The binder covers a largely helical patch on the ferric uptake regulation protein of Pseudomonadota, where nonpolar side chains lie among charged and polar ones. It is a 69-residue minibinder that meets this surface mainly through its first and third helices. Every structure described here, like every gain, loss or tie in binding, is a computational estimate rather than a measurement.

Target sequence: MDLIKQLRDTGIKITQHKLAILELFAEHKHLDAFKIAKTLQNKGIEISLATIYRILSSFEEHKIITKHNFGNEHANYELAVSNEHHDHLICLKCSKVIEFVSDEIEELQLQIAKQNNFEVKSHTLNLYGLCSECKLPAAN

Starting binder: LILNFEDDDYLYYLVVIIEQPLSADELRRLQRQVEERYEKKKNDPNSDEDVIFALEVMLRVIKRKLAQQ

A model of the two together, with the target as the first chain:
Amino acid sequence: MDLIKQLRDTGIKITQHKLAILELFAEHKHLDAFKIAKTLQNKGIEISLATIYRILSSFEEHKIITKHNFGNEHANYELAVSNEHHDHLICLKCSKVIEFVSDEIEELQLQIAKQNNFEVKSHTLNLYGLCSECKLPAAN
Amino acid sequence: LILNFEDDDYLYYLVVIIEQPLSADELRRLQRQVEERYEKKKNDPNSDEDVIFALEVMLRVIKRKLAQQ
């Protein structure tokens, strides 16, 4: 419930385009603007790419979504209010994003911090490579 | 979870429904609240079309989450 109070103070007005974009985050954990545009067009919803970017920028400003620059051509977004920390595997060929968490990696990070008398506030771990499909040699 | 349906809160309620780990019983209670509100707003000729659309989106998301239970 503190989440609604925190987000409510932003004063963002509802529109059908904003609602349609938010519904896509119920269907997809990570979205870029082009996937949003294609999915809405397939649902018969007319919206320009410029309007999509404006809505995503407003959602980011009001902390509804988080923007990730994974080094891909297009930024990826996810809902900012997720309760779970996770790290990312990123395919350099097809831009697929796979979420993971490993307690063992988390423990090793804390051990390194302890060894250096370092207080960790946050971390980000992105592993870049090729997904199962893209690592196949004859993927033409 | 009891929703206070003020117009400027619908985006944030939708975010909560998407992200929070709601039980099937909580989702069914929310579904009934949203359905009741939707029928009231749909039958009111002065209703805001954006509010009606928001309630429809909320119902779709709730139904999707219930199907995943």

Replacements are always in the binder. Each mutant is made from, and compared with, the working design, meaning the best one so far.

## Mutant 1: L14F+E19D

In helix 1, L14 rests on target L22, and E19 lies against target L79 and V81. With L14F+E19D, binding is expected to fall far below that of the starting design. No reliable bound arrangement emerges, so new contacts are unknown. The ring may crowd its site, or the shorter aspartate may not reach its partners.

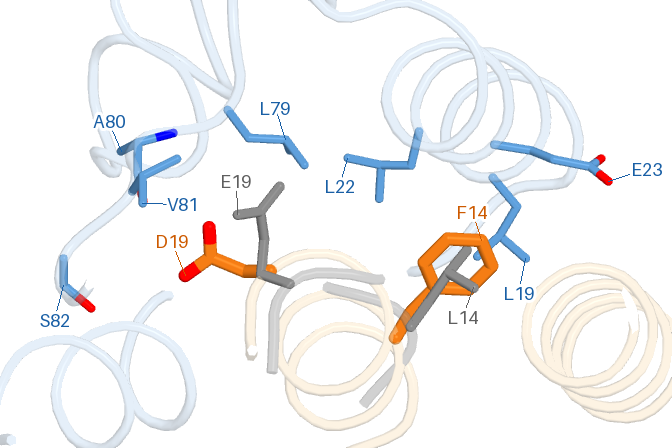
E19D and L14F near target L22, L79 and V81, with old side chains gray, new ones orange and target residues blue. Here and below, any dashes link polar atoms that lie close in one sampled model; the description keeps to bonds found in a majority of the models.

## Mutant 2: E19L+A54W

Consider E19L+A54W, which removes the charge beside target L79 and V81 and enlarges the helix 3 alanine touching target L19. It is predicted to hurt binding badly. The binder cannot be placed with confidence, perhaps because tryptophan overfills a space that suits a methyl group, though E19L could also be responsible.

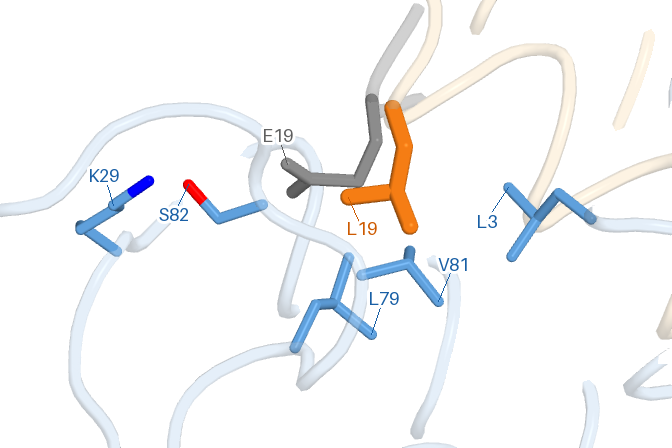
E19L laid onto the earlier design's pose, near target K29, L79 and V81.

## Mutant 3: D9A+I18Y

Binder D9 forms a salt bridge from a loop to target R8, while binder I18 nestles against target A26 and L79. In the prediction, this pair seems to hurt binding greatly. No dependable complex results. Losing the charge pair and forcing a polar-tipped ring into a nonpolar site are both plausible causes.

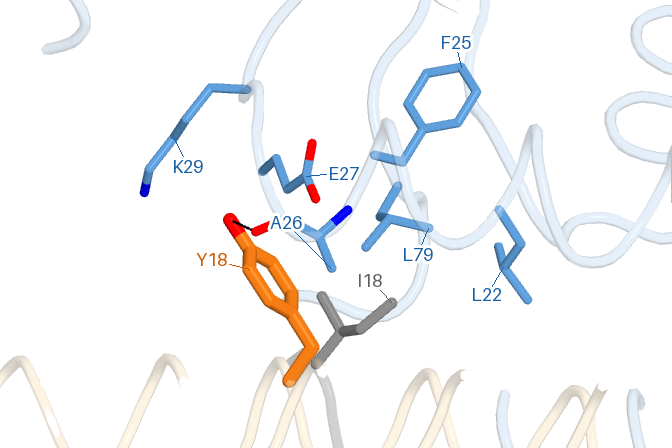
I18Y among target L22, F25, A26 and L79.

## Mutant 4: V16W+A54Q

Binder V16 touches target I4, and binder A54 touches target L19. Compared with the working design, V16W+A54Q produces much looser predicted binding. Its position on the target is uncertain. Both side chains grow, and since A54W also belongs to a losing pair, room at position 54 may be limited.

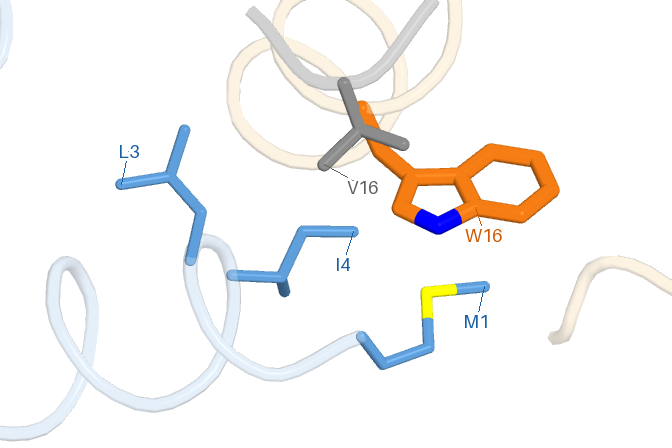
V16W beside target M1, L3 and I4.

## Mutant 5: F53Y+R64M

In helix 3, F53 lies on target Q16 and L19, while R64 hydrogen-bonds to the backbone of target A26 and leans on target E27. The binder bearing F53Y+R64M is predicted to outperform the working design, and both replacements are carried forward.

Y53 keeps the same partners, and M64 sits against target A26 and E27 without the hydrogen bond. Tyrosine's hydroxyl may suit the polar surroundings of target Q16, and methionine may cover target A26 well, but neither replacement is tested alone.

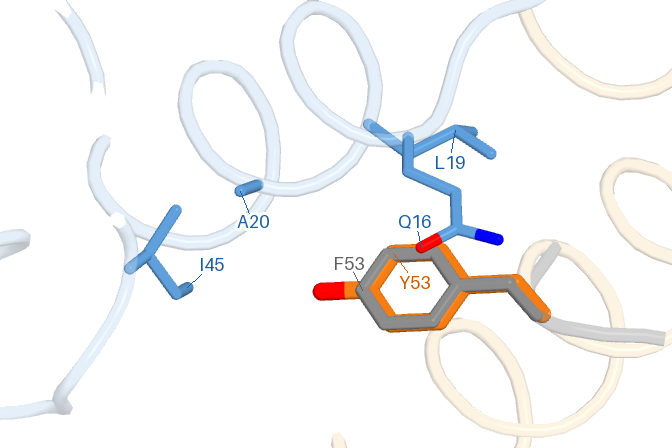
F53Y near target Q16, L19, A20 and I45.

## Mutant 6: V15A+E19V

Binder V15 contacts target L22 and V81, a helical turn from where E19 meets target L79 and V81. Once both are replaced, binding is expected to drop sharply. No trustworthy placement is found. Shortening both side chains may leave target V81 poorly covered.

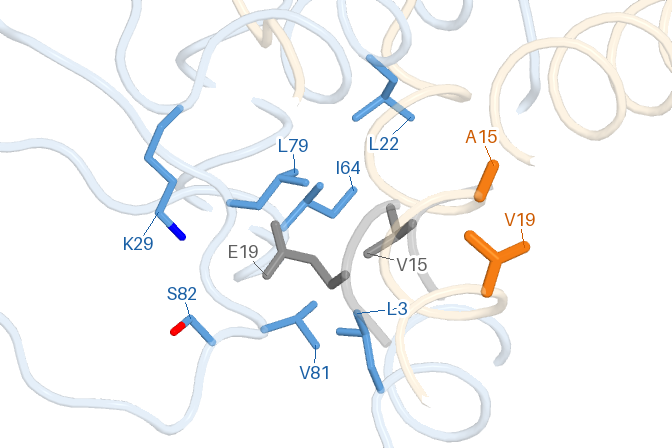
V15A and E19V laid onto the earlier design's pose, near target L22, L79 and V81.

## Mutant 7: Y53N+R60K

Take Y53N+R60K, which alters the ring on target Q16 and L19 and the arginine paired with target E23. It weakens predicted binding severely. K60 preserves the salt bridge, but N53 only grazes target L19, so loss of the broad aromatic surface is the likelier cause.

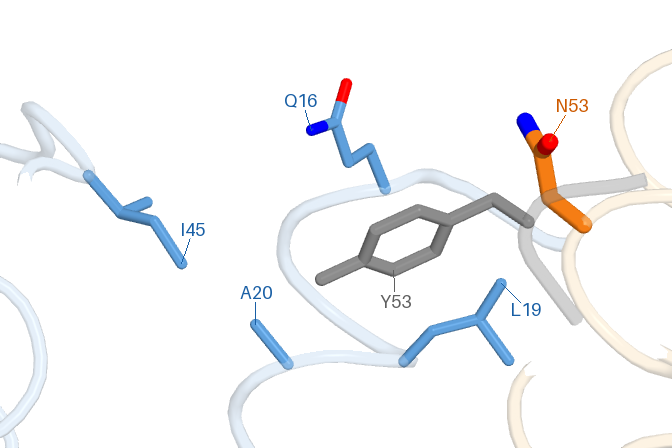
Y53N beside target Q16 and L19.

## Mutant 8: L14Q+E19F

Here again, binder L14 covers target L22, and binder E19 meets target L79 and V81. These replacements appear very damaging to computed binding. The complex is too uncertain to inspect. Burying glutamine's polar amide may be costly, and a rigid ring may not fit where flexible glutamate does.

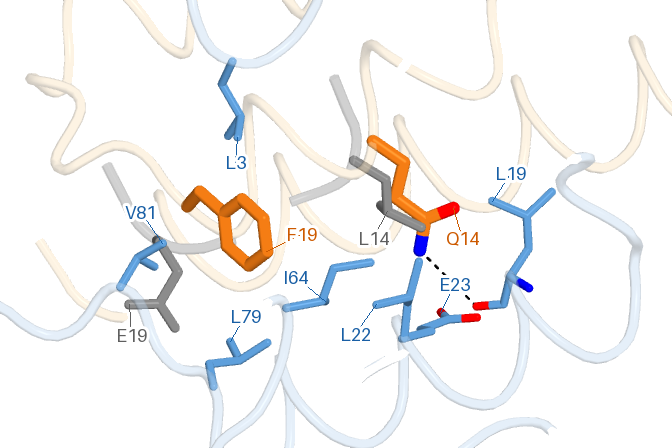
E19F and L14Q near target L22, L79 and V81.

## Mutant 9: I18F+M64T

Binder I18 and M64 share target A26, with the former also touching target L79 and the latter target E27. I18F+M64T gives far weaker modelled binding than the working design, with no convincing bound structure. As with I18Y, a ring may be too bulky, though threonine's short reach could also matter.

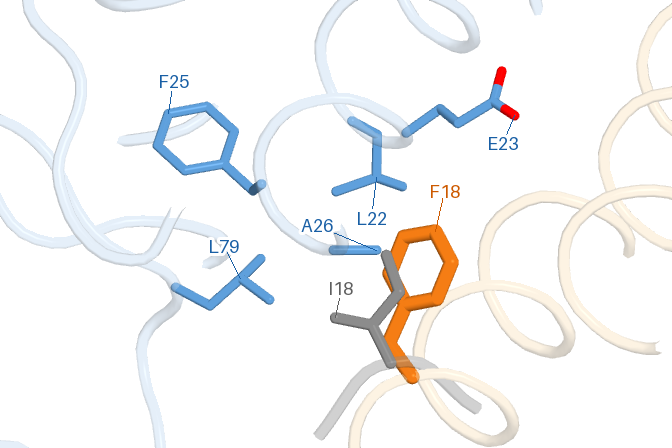
I18F among target L22, F25, A26 and L79.

## Mutant 10: I18M+V51F

Binder I18 sits on target A26 and L79, whereas V51 in helix 3 just brushes target I14. The binder carrying I18M+V51F is predicted to underperform by a wide margin.

M18 keeps those partners and adds target L22 and F25, but F51 makes no lasting contact and binder D50 leaves target I14. Touching more residues need not mean fitting better: methionine may be cramped, or phenylalanine may disturb helix 3.

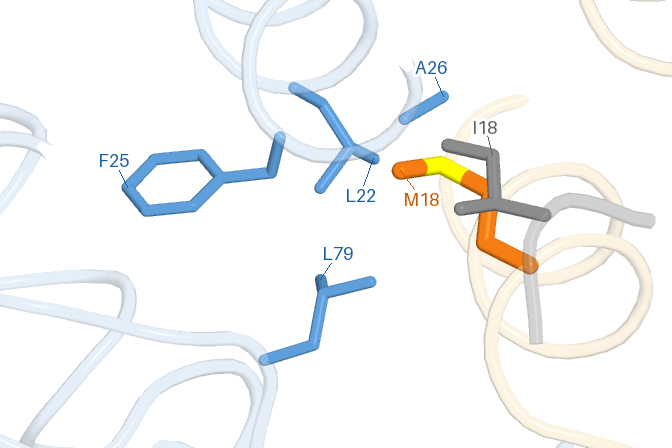
I18M with target L22, F25, A26 and L79.

## Mutant 11: L11E+Y12L

In the working design, L11 touches target I12 and L22. Binder Y12 lies across target I4, L7 and R8, hydrogen-bonding to the L7 backbone. With both replaced, binding is expected to decrease.

E11 forms a salt bridge with target K18, L12 has no stable partner, and the binder shifts. Its D50 moves from target I14 to I12, its D9 loses the bridge to target R8, and its A54 leaves target L19. The new charge pair apparently cannot repay the lost packing.

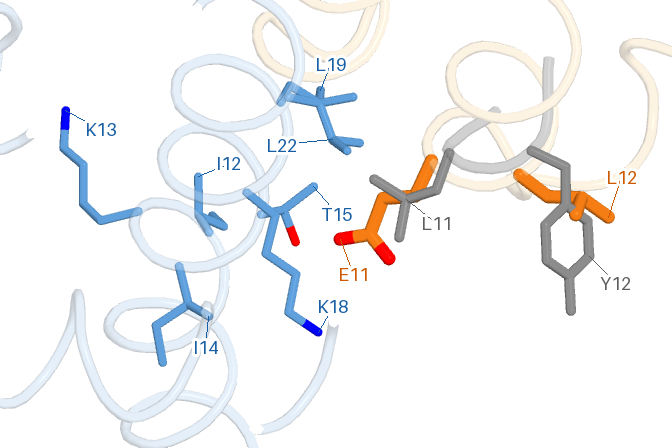
L11E and Y12L with target I12, I14, K18 and L22.

## Mutant 12: Q20I+V57R

Turn to Q20I+V57R, where the binder's loop residue Q20 skims target V81 and its V57 rests on target E23. The pair is predicted to hurt binding greatly.

I20 has no consistent contact. R57 gains a salt bridge to target E23, but binder R60 now lies near the similarly charged target K43. Crowded positive charge may outweigh the new attraction.

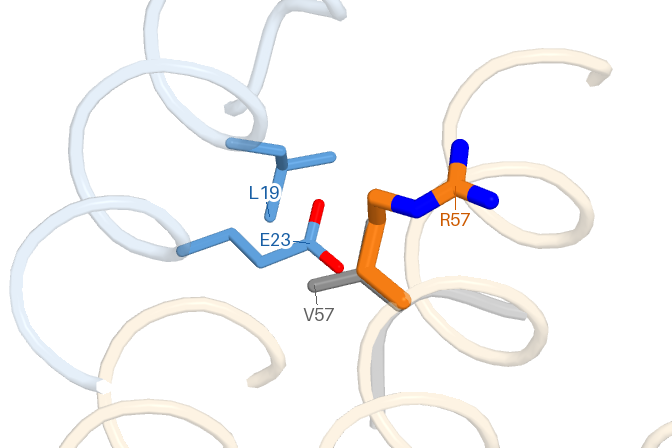
V57R near target L19 and E23.

## Mutant 13: D9N+L11I

Binder D9 pairs with target R8, and binder L11 contacts target I12 and L22. D9N+L11I seems to help predicted binding, and this mutant becomes the working design.

N9 hydrogen-bonds to the backbone of target L7 and R8. I11 fits against target I14, L22 and I64, although binder V15 loses target L22. Asparagine can donate hydrogen bonds where aspartate cannot, and isoleucine's branching may suit this nonpolar patch. Either could explain the gain.

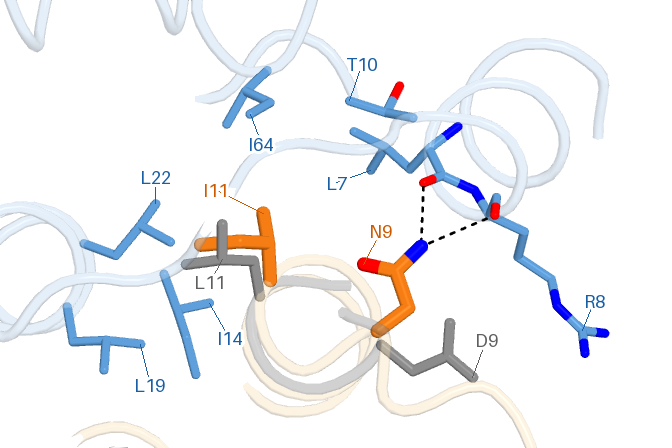
L11I and D9N with target L7, R8, I14, L22 and I64.

## Mutant 14: Q20M+V51E

Binder Q20 now grazes target I4, and binder V51 grazes target I14. Against the working design, Q20M+V51E produces roughly equivalent predicted binding and is not kept. M20 settles on target I4, E51 stays marginal, and binder N9 trades its hydrogen bond to target L7 for packing against target R8. Both replaced positions seem peripheral.

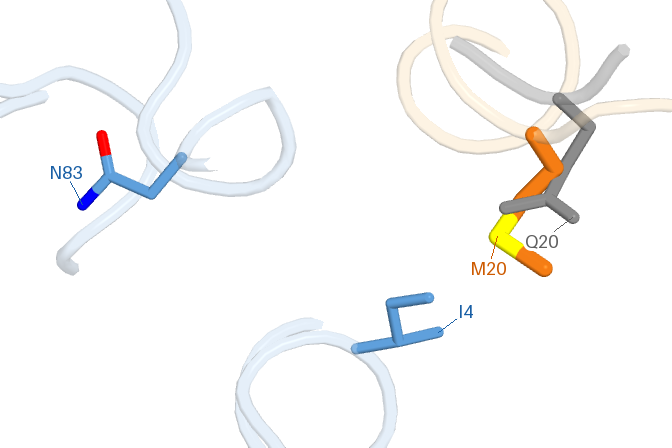
Q20M near target I4 and N83.

## Mutant 15: I2N+E35Q

Neither the binder's loop residue I2 nor E35 in helix 2 steadily touches the target. The binder bearing I2N+E35Q is predicted to perform like the working design, which stays unchanged. The new residues also lack contacts, which probably explains the tie, although binder N9 loses its hydrogen bond to target L7.

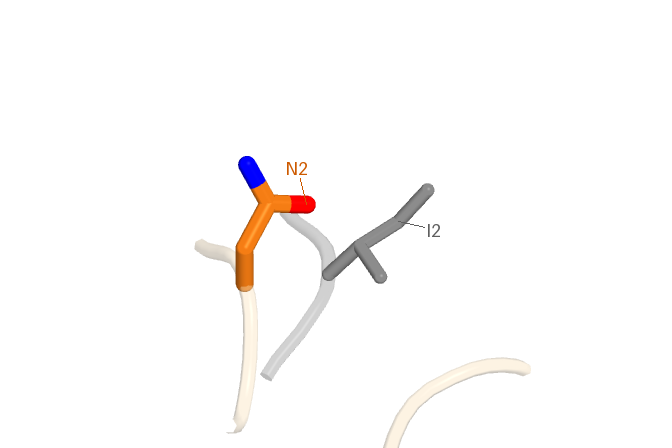
I2N, with no target residue close enough to draw.

## Mutant 16: Y12A+V51E

Binder Y12 spans target I4, L7 and R8, while binder V51 hardly reaches target I14. With Y12A+V51E, binding is expected to stay about level, so the working design stands.

A12 retains only target L7. Binder I11 gains target I12, V16 gains target L3, V15 loses target V81, and N9 again swaps its bond to target L7 for contact with target R8. These adjustments may offset the missing ring.

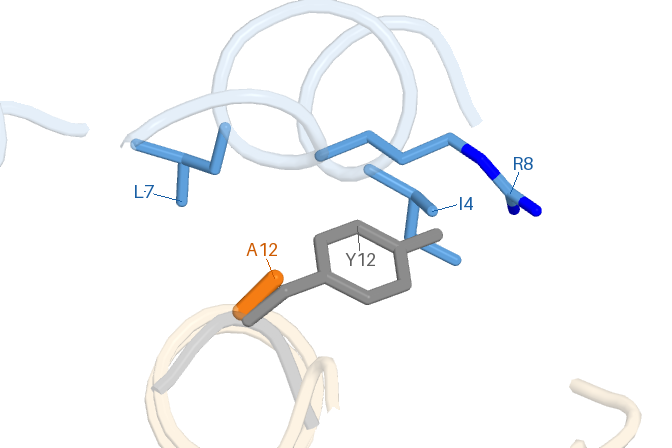
Y12A beside target I4, L7 and R8.

## What the target favors

The best design overall is mutant 13, carrying D9N+L11I+F53Y+R64M, and it is predicted to bind far better than the start.

Final binder: LILNFEDDNYIYYLVVIIEQPLSADELRRLQRQVEERYEKKKNDPNSDEDVIYALEVMLRVIKMKLAQQ

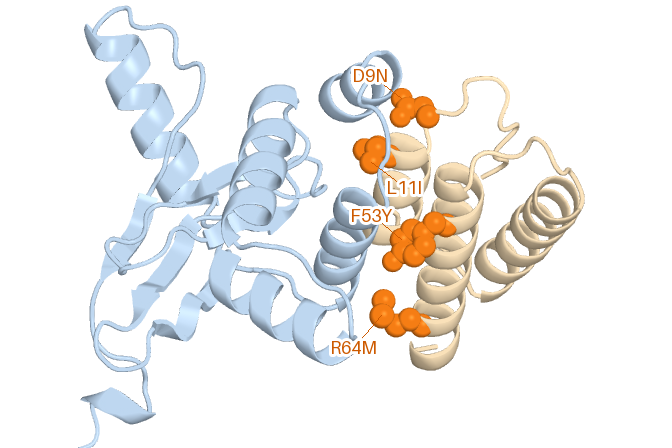
The whole final complex, with the target pale blue, the binder pale orange and side chains that differ from the start as orange spheres.

Because replacements come in pairs, preferences at single positions are inferences. Along helix 1, the predictions favor medium-sized aliphatic side chains at 11, 14, 15 and 18, covering target I14, L22, A26, I64, L79 and V81. They also favor keeping glutamate at 19, and they support a loop asparagine at 9 that can reach the backbone of target L7 and R8. Along helix 3, they favor tyrosine at 53 and a small residue at 54 over target L19, a positive charge at 60 facing target E23, and methionine at 64 on target A26.

The predictions argue against rings at 14 or 18, bulk at 54, a small polar residue at 53, and added charge at 11 or 57, even when it makes a salt bridge. Binder positions 2 and 35 appear more forgiving, and the ring at 12 seems dispensable in the final design.